Designing a minibinder against bis(5'-nucleosyl)-tetraphosphatase

The starting design is a 64-residue minibinder with three helices, set against the asymmetrical bis(5'-nucleosyl)-tetraphosphatase from Decapoda. All structures and changes in binding described here are computed, and none is measured at the bench.

Target sequence: MSGLQELRAAGLVIYRCVATEIQYLLMQASYADHHWTPPKGHVDPGESDLETALRETQEEAGLSRNDFTLIDSFKKELKYEVRGKPKTVIYWLAELNNGSKEVTLSEEHQEYRWLPLAEASSLAKFPEMISTLEESEEFIKKYKQK

Starting design: RRRPRTRAERRRYEARRAFYRLDDRRRYFSEGEFEAQLALLFRQLAAAGLYDEAMAEYRAMLQQ

Here is the predicted structure of the unmutated complex.
């Protein structure tokens, strides 16, 4: 493999529980088709995947390490090609500690919502993100039962 | 160890991330649809005052 050419990105699926409802954070991009995703971005030189996910969450959503509980026993790895080159995206899972904490968006996002799985999947639209949200919910339900 | 980004670096990074977000979904568009989305993105970034940054980051992305 030509390691220096592989694209790597990392992000954080963030949820909160309001009563019995699991709700996921999605943010709407300010540009192009205004796509909805969790916080995520490319890995910088010298960063681990997890460090990237945490940094991007701070930069894009204004949520720092103290605002959530990382559930590092869950990881979703996505592998696909972009312009013929391999890309790997890793998502960790985190629960918002205070469900009333406000998200602070940068200029790169124009709106955010906390949405249950069906609505989050509808806004996310694309198969890999939908699959990631579905797997997250399955994991959260088992995690919370134990 | 990590230093804050300058304003110039933040503008480049914003443009870069906008292209990566669109490029990430390339396989869901036809060639014509993707070209239209790319043209739209350039217009949006230009309207946001980021045209030079957009051109620089787009060229850099194509080199990878």
């Amino acid at each position: 493999m030509s390691g220096l050419q592989e694209l790597r990105a990392a992000g954080l699926v963030i949820y909160r529980c309001v009563a019995t409802e699991i709700q996921y954070l999605l943010m709407q991009a300010s540009y192009a088709d205004h796509h909805w995703t969790p916080p995520k971005g490319h890995v910088d030189p010298g960063e681990s995947d997890l460090e990237t996910a945490l940094r991007e969450t701070q930069e894009e959503a204004g949520l720092s390490r103290n605002d959530f509980t990382l559930i590092d026993s869950f990881k979703k790895e996505l592998k696909y090609e972009v312009r013929g080159k391999p890309k790997t995206v890793i998502y960790w899972l985190a629960e918002l500690n205070n469900g009333s904490k406000e998200v602070t968006l940068s200029e790169e996002h124009q709106e955010y919502r906390w949405l249950p799985l069906a609505e989050a999947s509808s806004l996310a639209k694309f198969p890999e993100m939908i699959s990631t949200l579905e797997e997250s919910e399955e994991f959260i339900k088992k995690y919370k039962q134990k | 160890r990590r230093r804050p980004r300058t304003r110039a670096e933040r503008r480049r990074y914003e443009a870069r991330r906008a292209f990566y977000r669109l490029d990430d979904r390339r396989r869901y568009f036809s060639e014509g649809e993707f070209e239209a989305q790319l043209a739209l993105l350039f217009r949006q970034l230009a309207a946001a005052g980021l045209y030079d940054e957009a051109m620089a980051e787009y060229r850099a992305m194509l080199q990878q």

Helix 1 supplies most of the interface. Its Tyr13, Arg17 and Arg21 face an acidic patch formed by target Glu56, Glu59, Glu60 and Glu108. Further along, binder Asp24 pairs with target Lys40 and Lys87, and binder Tyr28 rests on target Phe126 and Pro127. Helix 2 covers target Tyr31 and Ala32, while the end of helix 3 reaches target Arg83.

Each variant introduces substitutions into the incumbent, the best binder design so far, and is compared with it.

1. With p.Asp24Trp and p.Gln44Lys, the variant is expected to be a much weaker binder. Asp24 forms salt bridges with target Lys40 and Lys87, which a bulky, neutral tryptophan cannot do, and Gln44 hydrogen-bonds to the backbone of target Ala32. Either change could matter, but the variant cannot be placed reliably on the target.

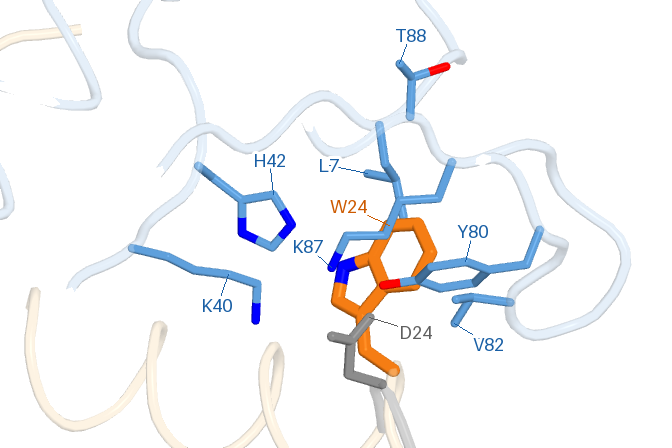
The p.Asp24Trp substitution overlaid on the incumbent's pose near target Lys40, Tyr80 and Lys87, with the old side chain gray, the new one orange and target residues blue. Dashes in these pictures mark polar contacts in a single prediction; only those that persist from model to model count as bonds in the text.

2. Combining p.Arg1Lys, p.Arg26Gln and p.Leu62Phe is expected to weaken binding. All three original residues only graze the target. Gln26 now lies against target Val82 and hydrogen-bonds with target Arg83 and Lys87, while Lys1 and Phe62 make little or no contact. The binder also sits differently, so the local gains may come with a poorer overall fit.

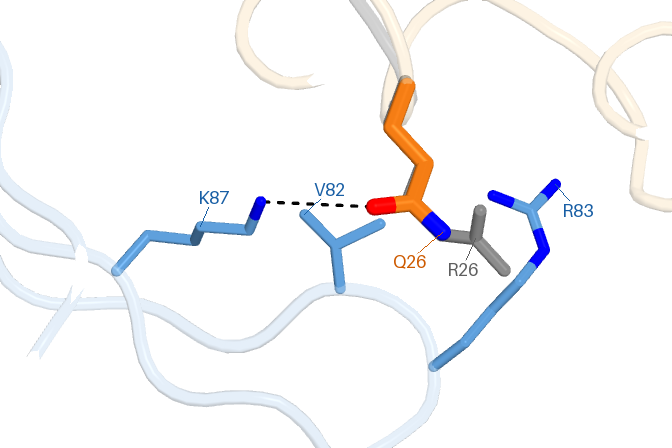
The p.Arg26Gln substitution near target Val82, Arg83 and Lys87, with the old binder overlaid on the new pose.

3. The substitutions p.Asp24Val, p.Tyr28Phe and p.Gln37Asn are expected to give a far weaker binder. No dependable pose emerges. Valine lacks the charge that suits the target's lysines, and phenylalanine lacks the hydroxyl that probably bonds to target Glu128. These seem likelier causes than shortening the peripheral Gln37.

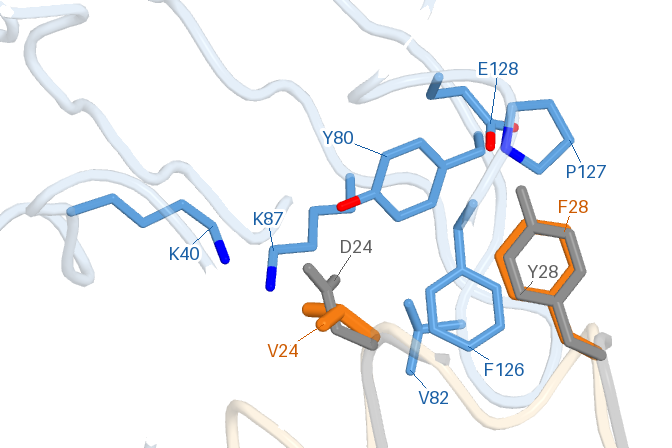
An overlay of p.Asp24Val and p.Tyr28Phe on the incumbent's pose, near target Lys40, Lys87, Phe126 and Glu128.

4. For p.Arg16Phe, p.Leu50Arg and p.Gln63Ile, the expectation is a much weaker binder. Its placement is uncertain. Arg16 and Leu50 only brush target Asp44 and Tyr31, respectively, and Gln63 has no lasting partner, so the contacts do not explain the loss.

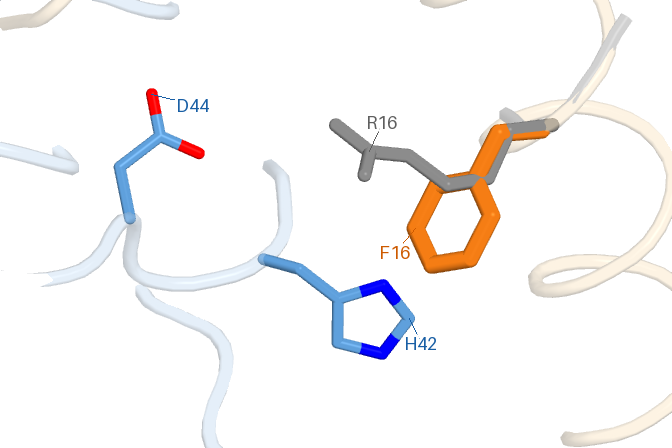
An overlay of p.Arg16Phe on the incumbent's pose, near target His42 and Asp44.

5. A variant carrying p.Phe29Tyr, p.Leu50Val and p.Leu62Phe is expected to bind far more weakly. The original residues skim target Asp33, Tyr31 and Arg83, respectively. With such marginal contacts and no trustworthy new pose, the cause remains unclear.

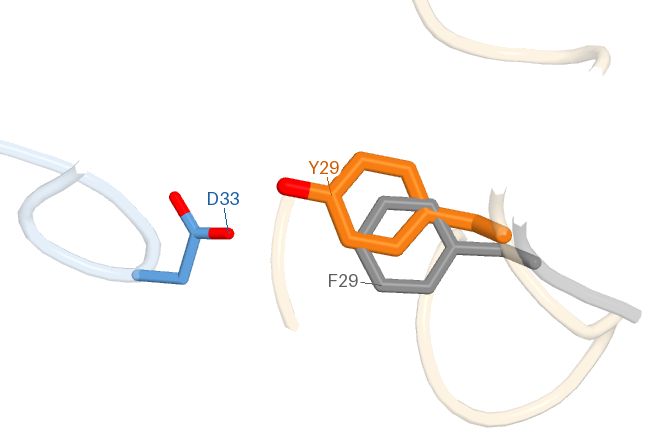
An overlay of p.Phe29Tyr on the incumbent's pose, beside target Asp33.

6. Together, p.Tyr13Arg and p.Arg25Thr are expected to make a much stronger binder. Where Tyr13 hydrogen-bonds to target Arg55 and Glu56, Arg13 forms a salt bridge with target Glu59. Thr25 gives up the bridge to target Asp33 but stays against target His35 and Phe126. Positive charge at position 13 plausibly suits the acidic patch despite nearby target Arg55, though the effects are not separated here. Both substitutions are carried forward.

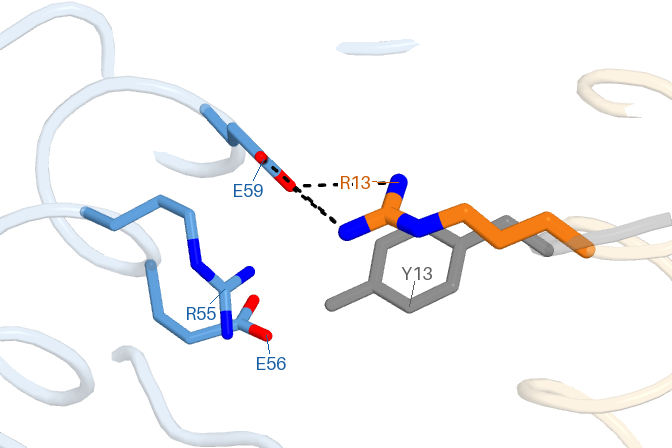
The p.Tyr13Arg substitution beside target Arg55, Glu56 and Glu59.

7. Pairing p.Arg13Tyr with p.Tyr28His is expected to yield a much weaker binder. Tyr13 trades the salt bridge to target Glu59 for its earlier hydrogen bonds. The smaller His28 still meets target Phe126 but loses target Pro127 and Glu128, so both sites may contribute.

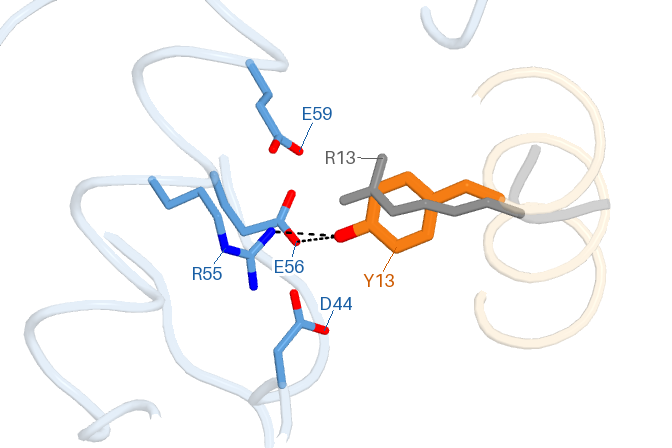
The p.Arg13Tyr substitution near target Asp44, Arg55, Glu56 and Glu59.

8. With p.Arg13Tyr, p.Thr25Arg and p.Glu57Ala, a far weaker binder is expected. This is the starting design altered only at Glu57, which has no stable target contact, and it finds no convincing pose. The result is consistent with undoing the previous gain, although Ala57 may carry its own cost.

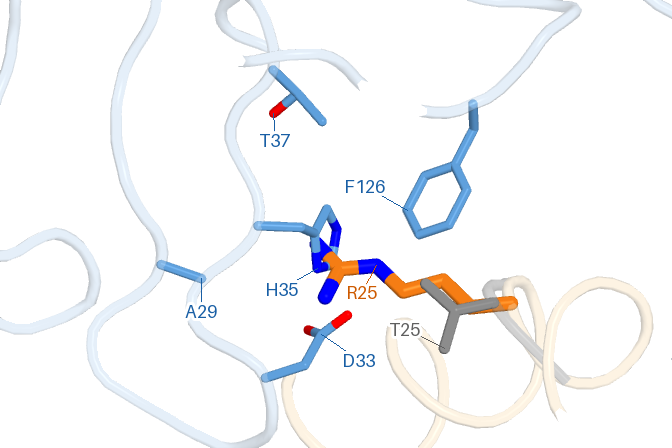
An overlay of p.Thr25Arg on the incumbent's pose, near target Asp33, His35 and Phe126.

9. The variant with p.Glu14Arg, p.Thr25Arg and p.Phe34Gln is expected to be a stronger binder. Glu14 holds a negative charge near target Glu107, whereas Arg14 forms a salt bridge with it and keeps the hydrogen bond to target Tyr31. Arg25 recovers its bridge to target Asp33, and position 34 stays off the interface. Turning repulsion into attraction at position 14 is a plausible explanation, but it is not tested alone. All three substitutions enter the incumbent.

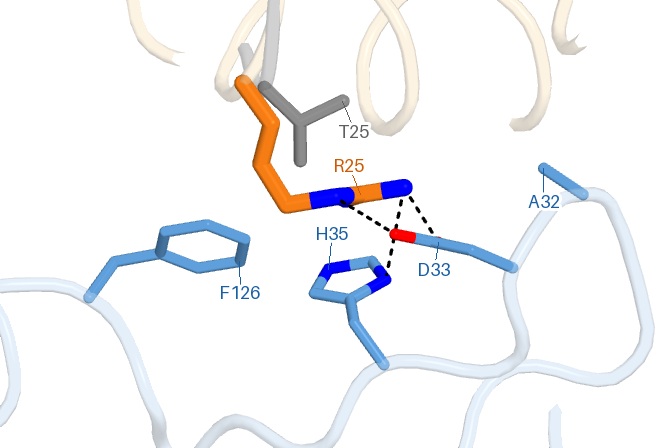
The p.Thr25Arg substitution among target Ala32, Asp33, His35 and Phe126.

10. Introducing p.Tyr28Pro, p.Gln37Ala and p.Met61Ala is expected to weaken binding greatly. It removes the ring that covers target Phe126 and Pro127, the amide bonded to the backbone of target Asp33, and the side chain lying on target Arg83. Proline may also distort the end of helix 1, but the modelled placement is too uncertain to tell.

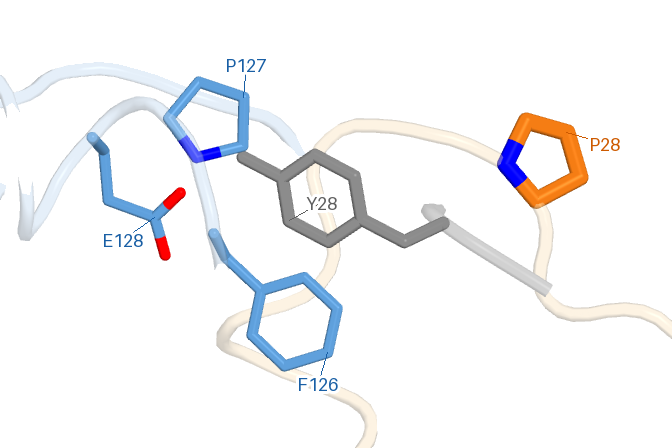
An overlay of p.Tyr28Pro on the incumbent's pose, near target Phe126, Pro127 and Glu128.

11. From p.Arg13Thr and p.Tyr28Asn, a much weaker binder is expected. The short, neutral Thr13 loses the salt bridge to target Glu59, and Asn28 retains only target Phe126 among the tyrosine's partners. As in variant 7, both sites lose interactions together, so their shares cannot be assigned.

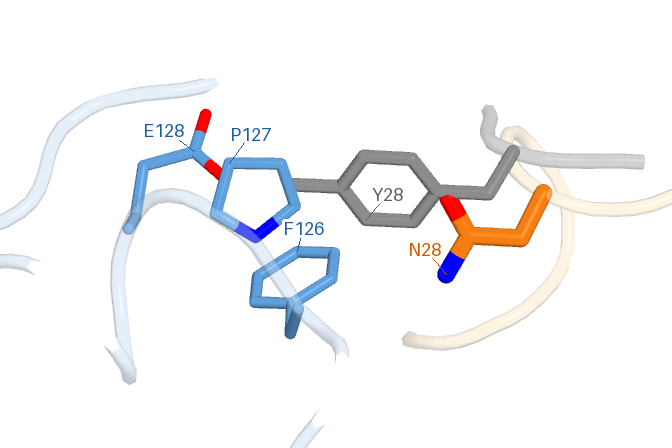
The p.Tyr28Asn substitution beside target Phe126, Pro127 and Glu128.

12. The pair p.Arg13Lys and p.Phe29His is expected to give a weaker binder. Lys13 preserves the bridge to target Glu59, but His29 loses the phenylalanine's contact with target Phe126. Binder Leu40 and Gln44 also stop packing against target Ala32. The cost could lie in this looser packing or in lysine's different geometry.

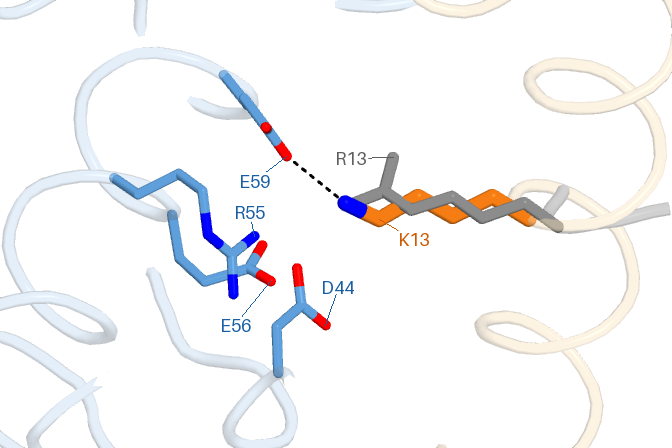
The p.Arg13Lys substitution near target Asp44, Arg55, Glu56 and Glu59.

13. With p.Arg26Glu and p.Gln44Tyr, the design is expected to be a far weaker binder. Glutamate should in principle suit neighbouring target Arg83, yet no reliable pose results. Gln44 fits against target Tyr31 and bonds to the backbone of target Ala32, an arrangement that a large tyrosine may be unable to copy.

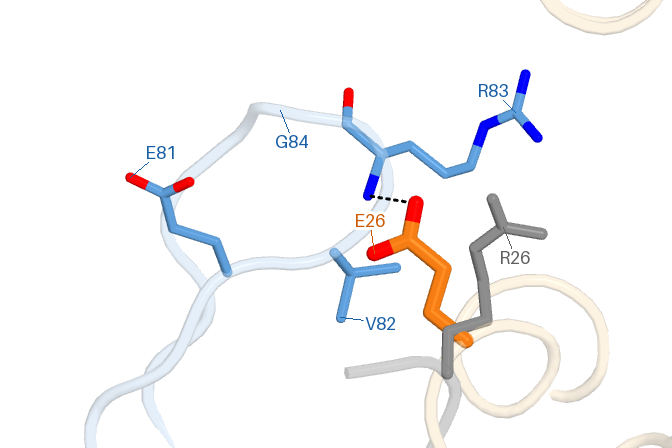
The p.Arg26Glu substitution near target Glu81, Val82 and Arg83.

14. Making p.Arg21Leu, p.Arg26Glu and p.Gln44Val is expected to produce a much weaker binder. Glu26 does pair with target Arg83. However, Leu21 exchanges salt bridges to target Glu60 and Glu108 for contacts with target Ala29, Tyr31 and His35, and Val44 loses the hydrogen bond to target Ala32. The lost polar interactions appear to outweigh the new contacts.

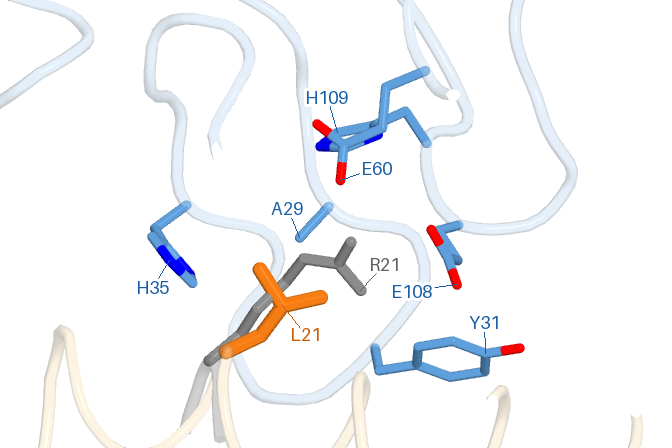
The p.Arg21Leu substitution among target Tyr31, His35, Glu60 and Glu108.

15. For p.Arg13Tyr with p.Ala36Arg, a weaker binder is expected. Tyr13 hydrogen-bonds to target Arg55, Glu56 and Glu59 but cannot form a salt bridge. Position 36 has no steady partner before or after, making this the clearest suggestion that charge serves position 13 better than neutral hydrogen bonding.

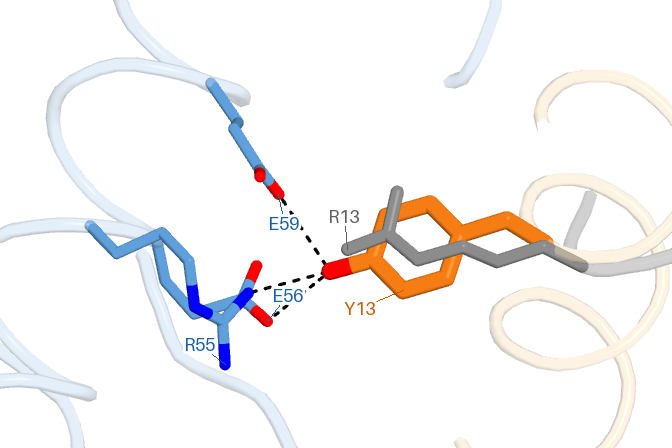
The p.Arg13Tyr substitution beside target Arg55, Glu56 and Glu59.

16. The combination of p.Leu22Ala, p.Leu41Ala and p.Leu45Phe is expected to be a much weaker binder. Position 22 remains marginal and Phe45 keeps the contact with target Tyr31, but Ala41 no longer reaches that ring. Poorer hydrophobic cover of the tyrosine is a reasonable explanation, perhaps alongside altered packing within the binder.

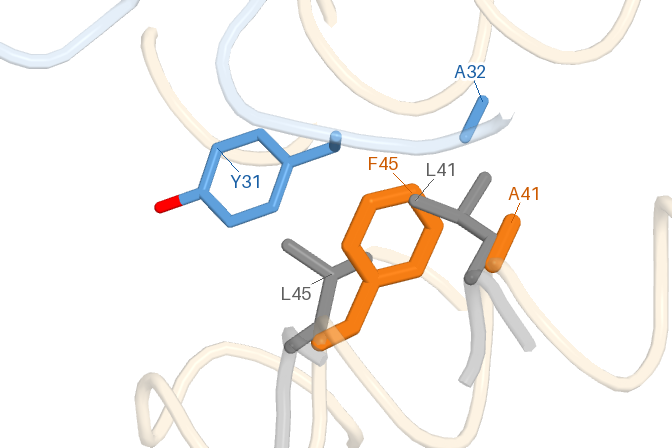
The p.Leu41Ala and p.Leu45Phe substitutions beside target Tyr31 and Ala32.

17. With p.Arg21Tyr and p.Tyr28Gly, binding is expected to be far weaker. Tyr21 lies against target Ala29 and Tyr31 and hydrogen-bonds to target His109, but forfeits the bridges to target Glu60 and Glu108. Gly28, with no side chain, loses hold of the surface around target Phe126 and may also loosen the helix.

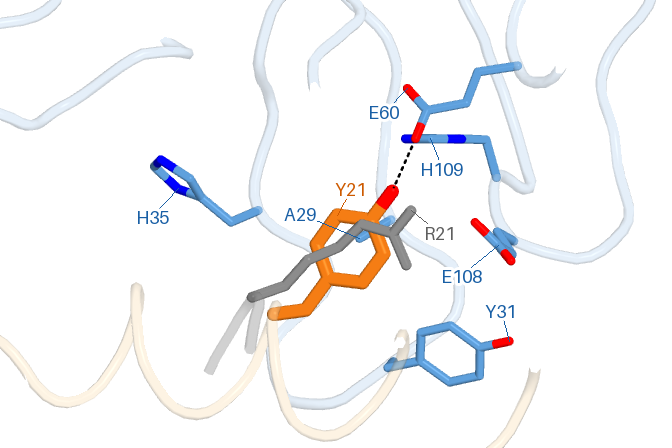
The p.Arg21Tyr substitution among target Ala29, Tyr31, Glu60, Glu108 and His109.

18. A design bearing p.Arg21Ile, p.Gln37Glu and p.Leu45Gln is expected to be a much weaker binder. It cannot be positioned with confidence, so only the old contacts offer clues. Ile21 removes a charge from the acidic patch, Glu37 would put an acid near target Asp33, and Gln45 would bring a polar group against target Tyr31.

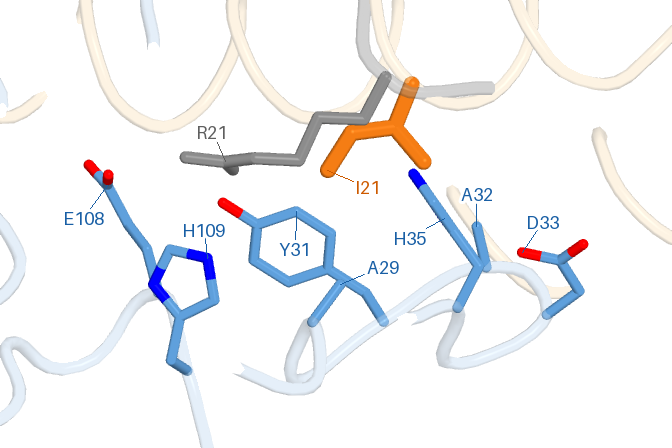
An overlay of p.Arg21Ile on the incumbent's pose, near target Tyr31, His35 and Glu108.

19. Combining p.Tyr20Trp and p.Arg21Met is expected to give a weaker binder. Trp20 keeps an aromatic ring against target His42, whereas Met21 only brushes the glutamates that arginine engages, target Glu60 and Glu108. The missing charge is the likelier cause, in keeping with the other replacements of Arg21.

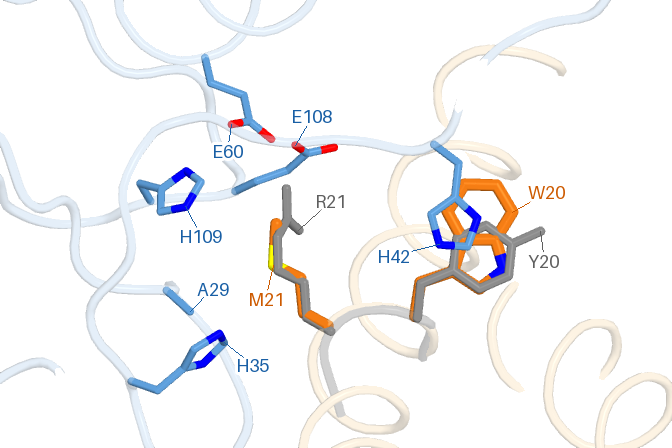
The p.Tyr20Trp and p.Arg21Met substitutions near target His42, Glu60 and Glu108.

The best design overall is variant 9, which differs from the start by p.Tyr13Arg, p.Glu14Arg and p.Phe34Gln. It is expected to be a much stronger binder than the starting design, and its interface is modelled with confidence.

Final design: RRRPRTRAERRRRRARRAFYRLDDRRRYFSEGEQEAQLALLFRQLAAAGLYDEAMAEYRAMLQQ

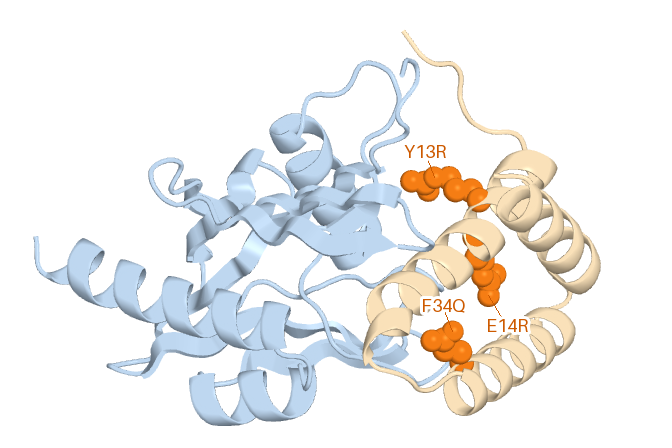
The whole final complex, with the target pale blue, the binder pale orange and the side chains that differ from the start as orange spheres.

Against this target, the predictions favor a helix presenting long, positive side chains to the acidic patch. Binder Arg13 meets target Glu59, binder Arg14 meets target Glu107, and binder Arg17 and Arg21 share target Glu60 and Glu108. Further along, they favor an acid at binder position 24 for target Lys40 and Lys87, and a tyrosine at position 28 to cover target Phe126 and Pro127 while bonding to target Glu128. On helix 2, they favor keeping Leu41 and Leu45 against target Tyr31, with Gln44 bonding to the backbone of target Ala32. Binder position 25 appears to accept arginine or threonine.

The predictions disfavor neutral residues at binder positions 13 and 21, hydrophobic replacements for Asp24, and small or helix-breaking residues at position 28, even when new contacts appear. An acid at position 14 is probably best avoided too. These preferences are inferred from substitutions made in groups, and the role of Arg17 rests on its modelled contacts alone.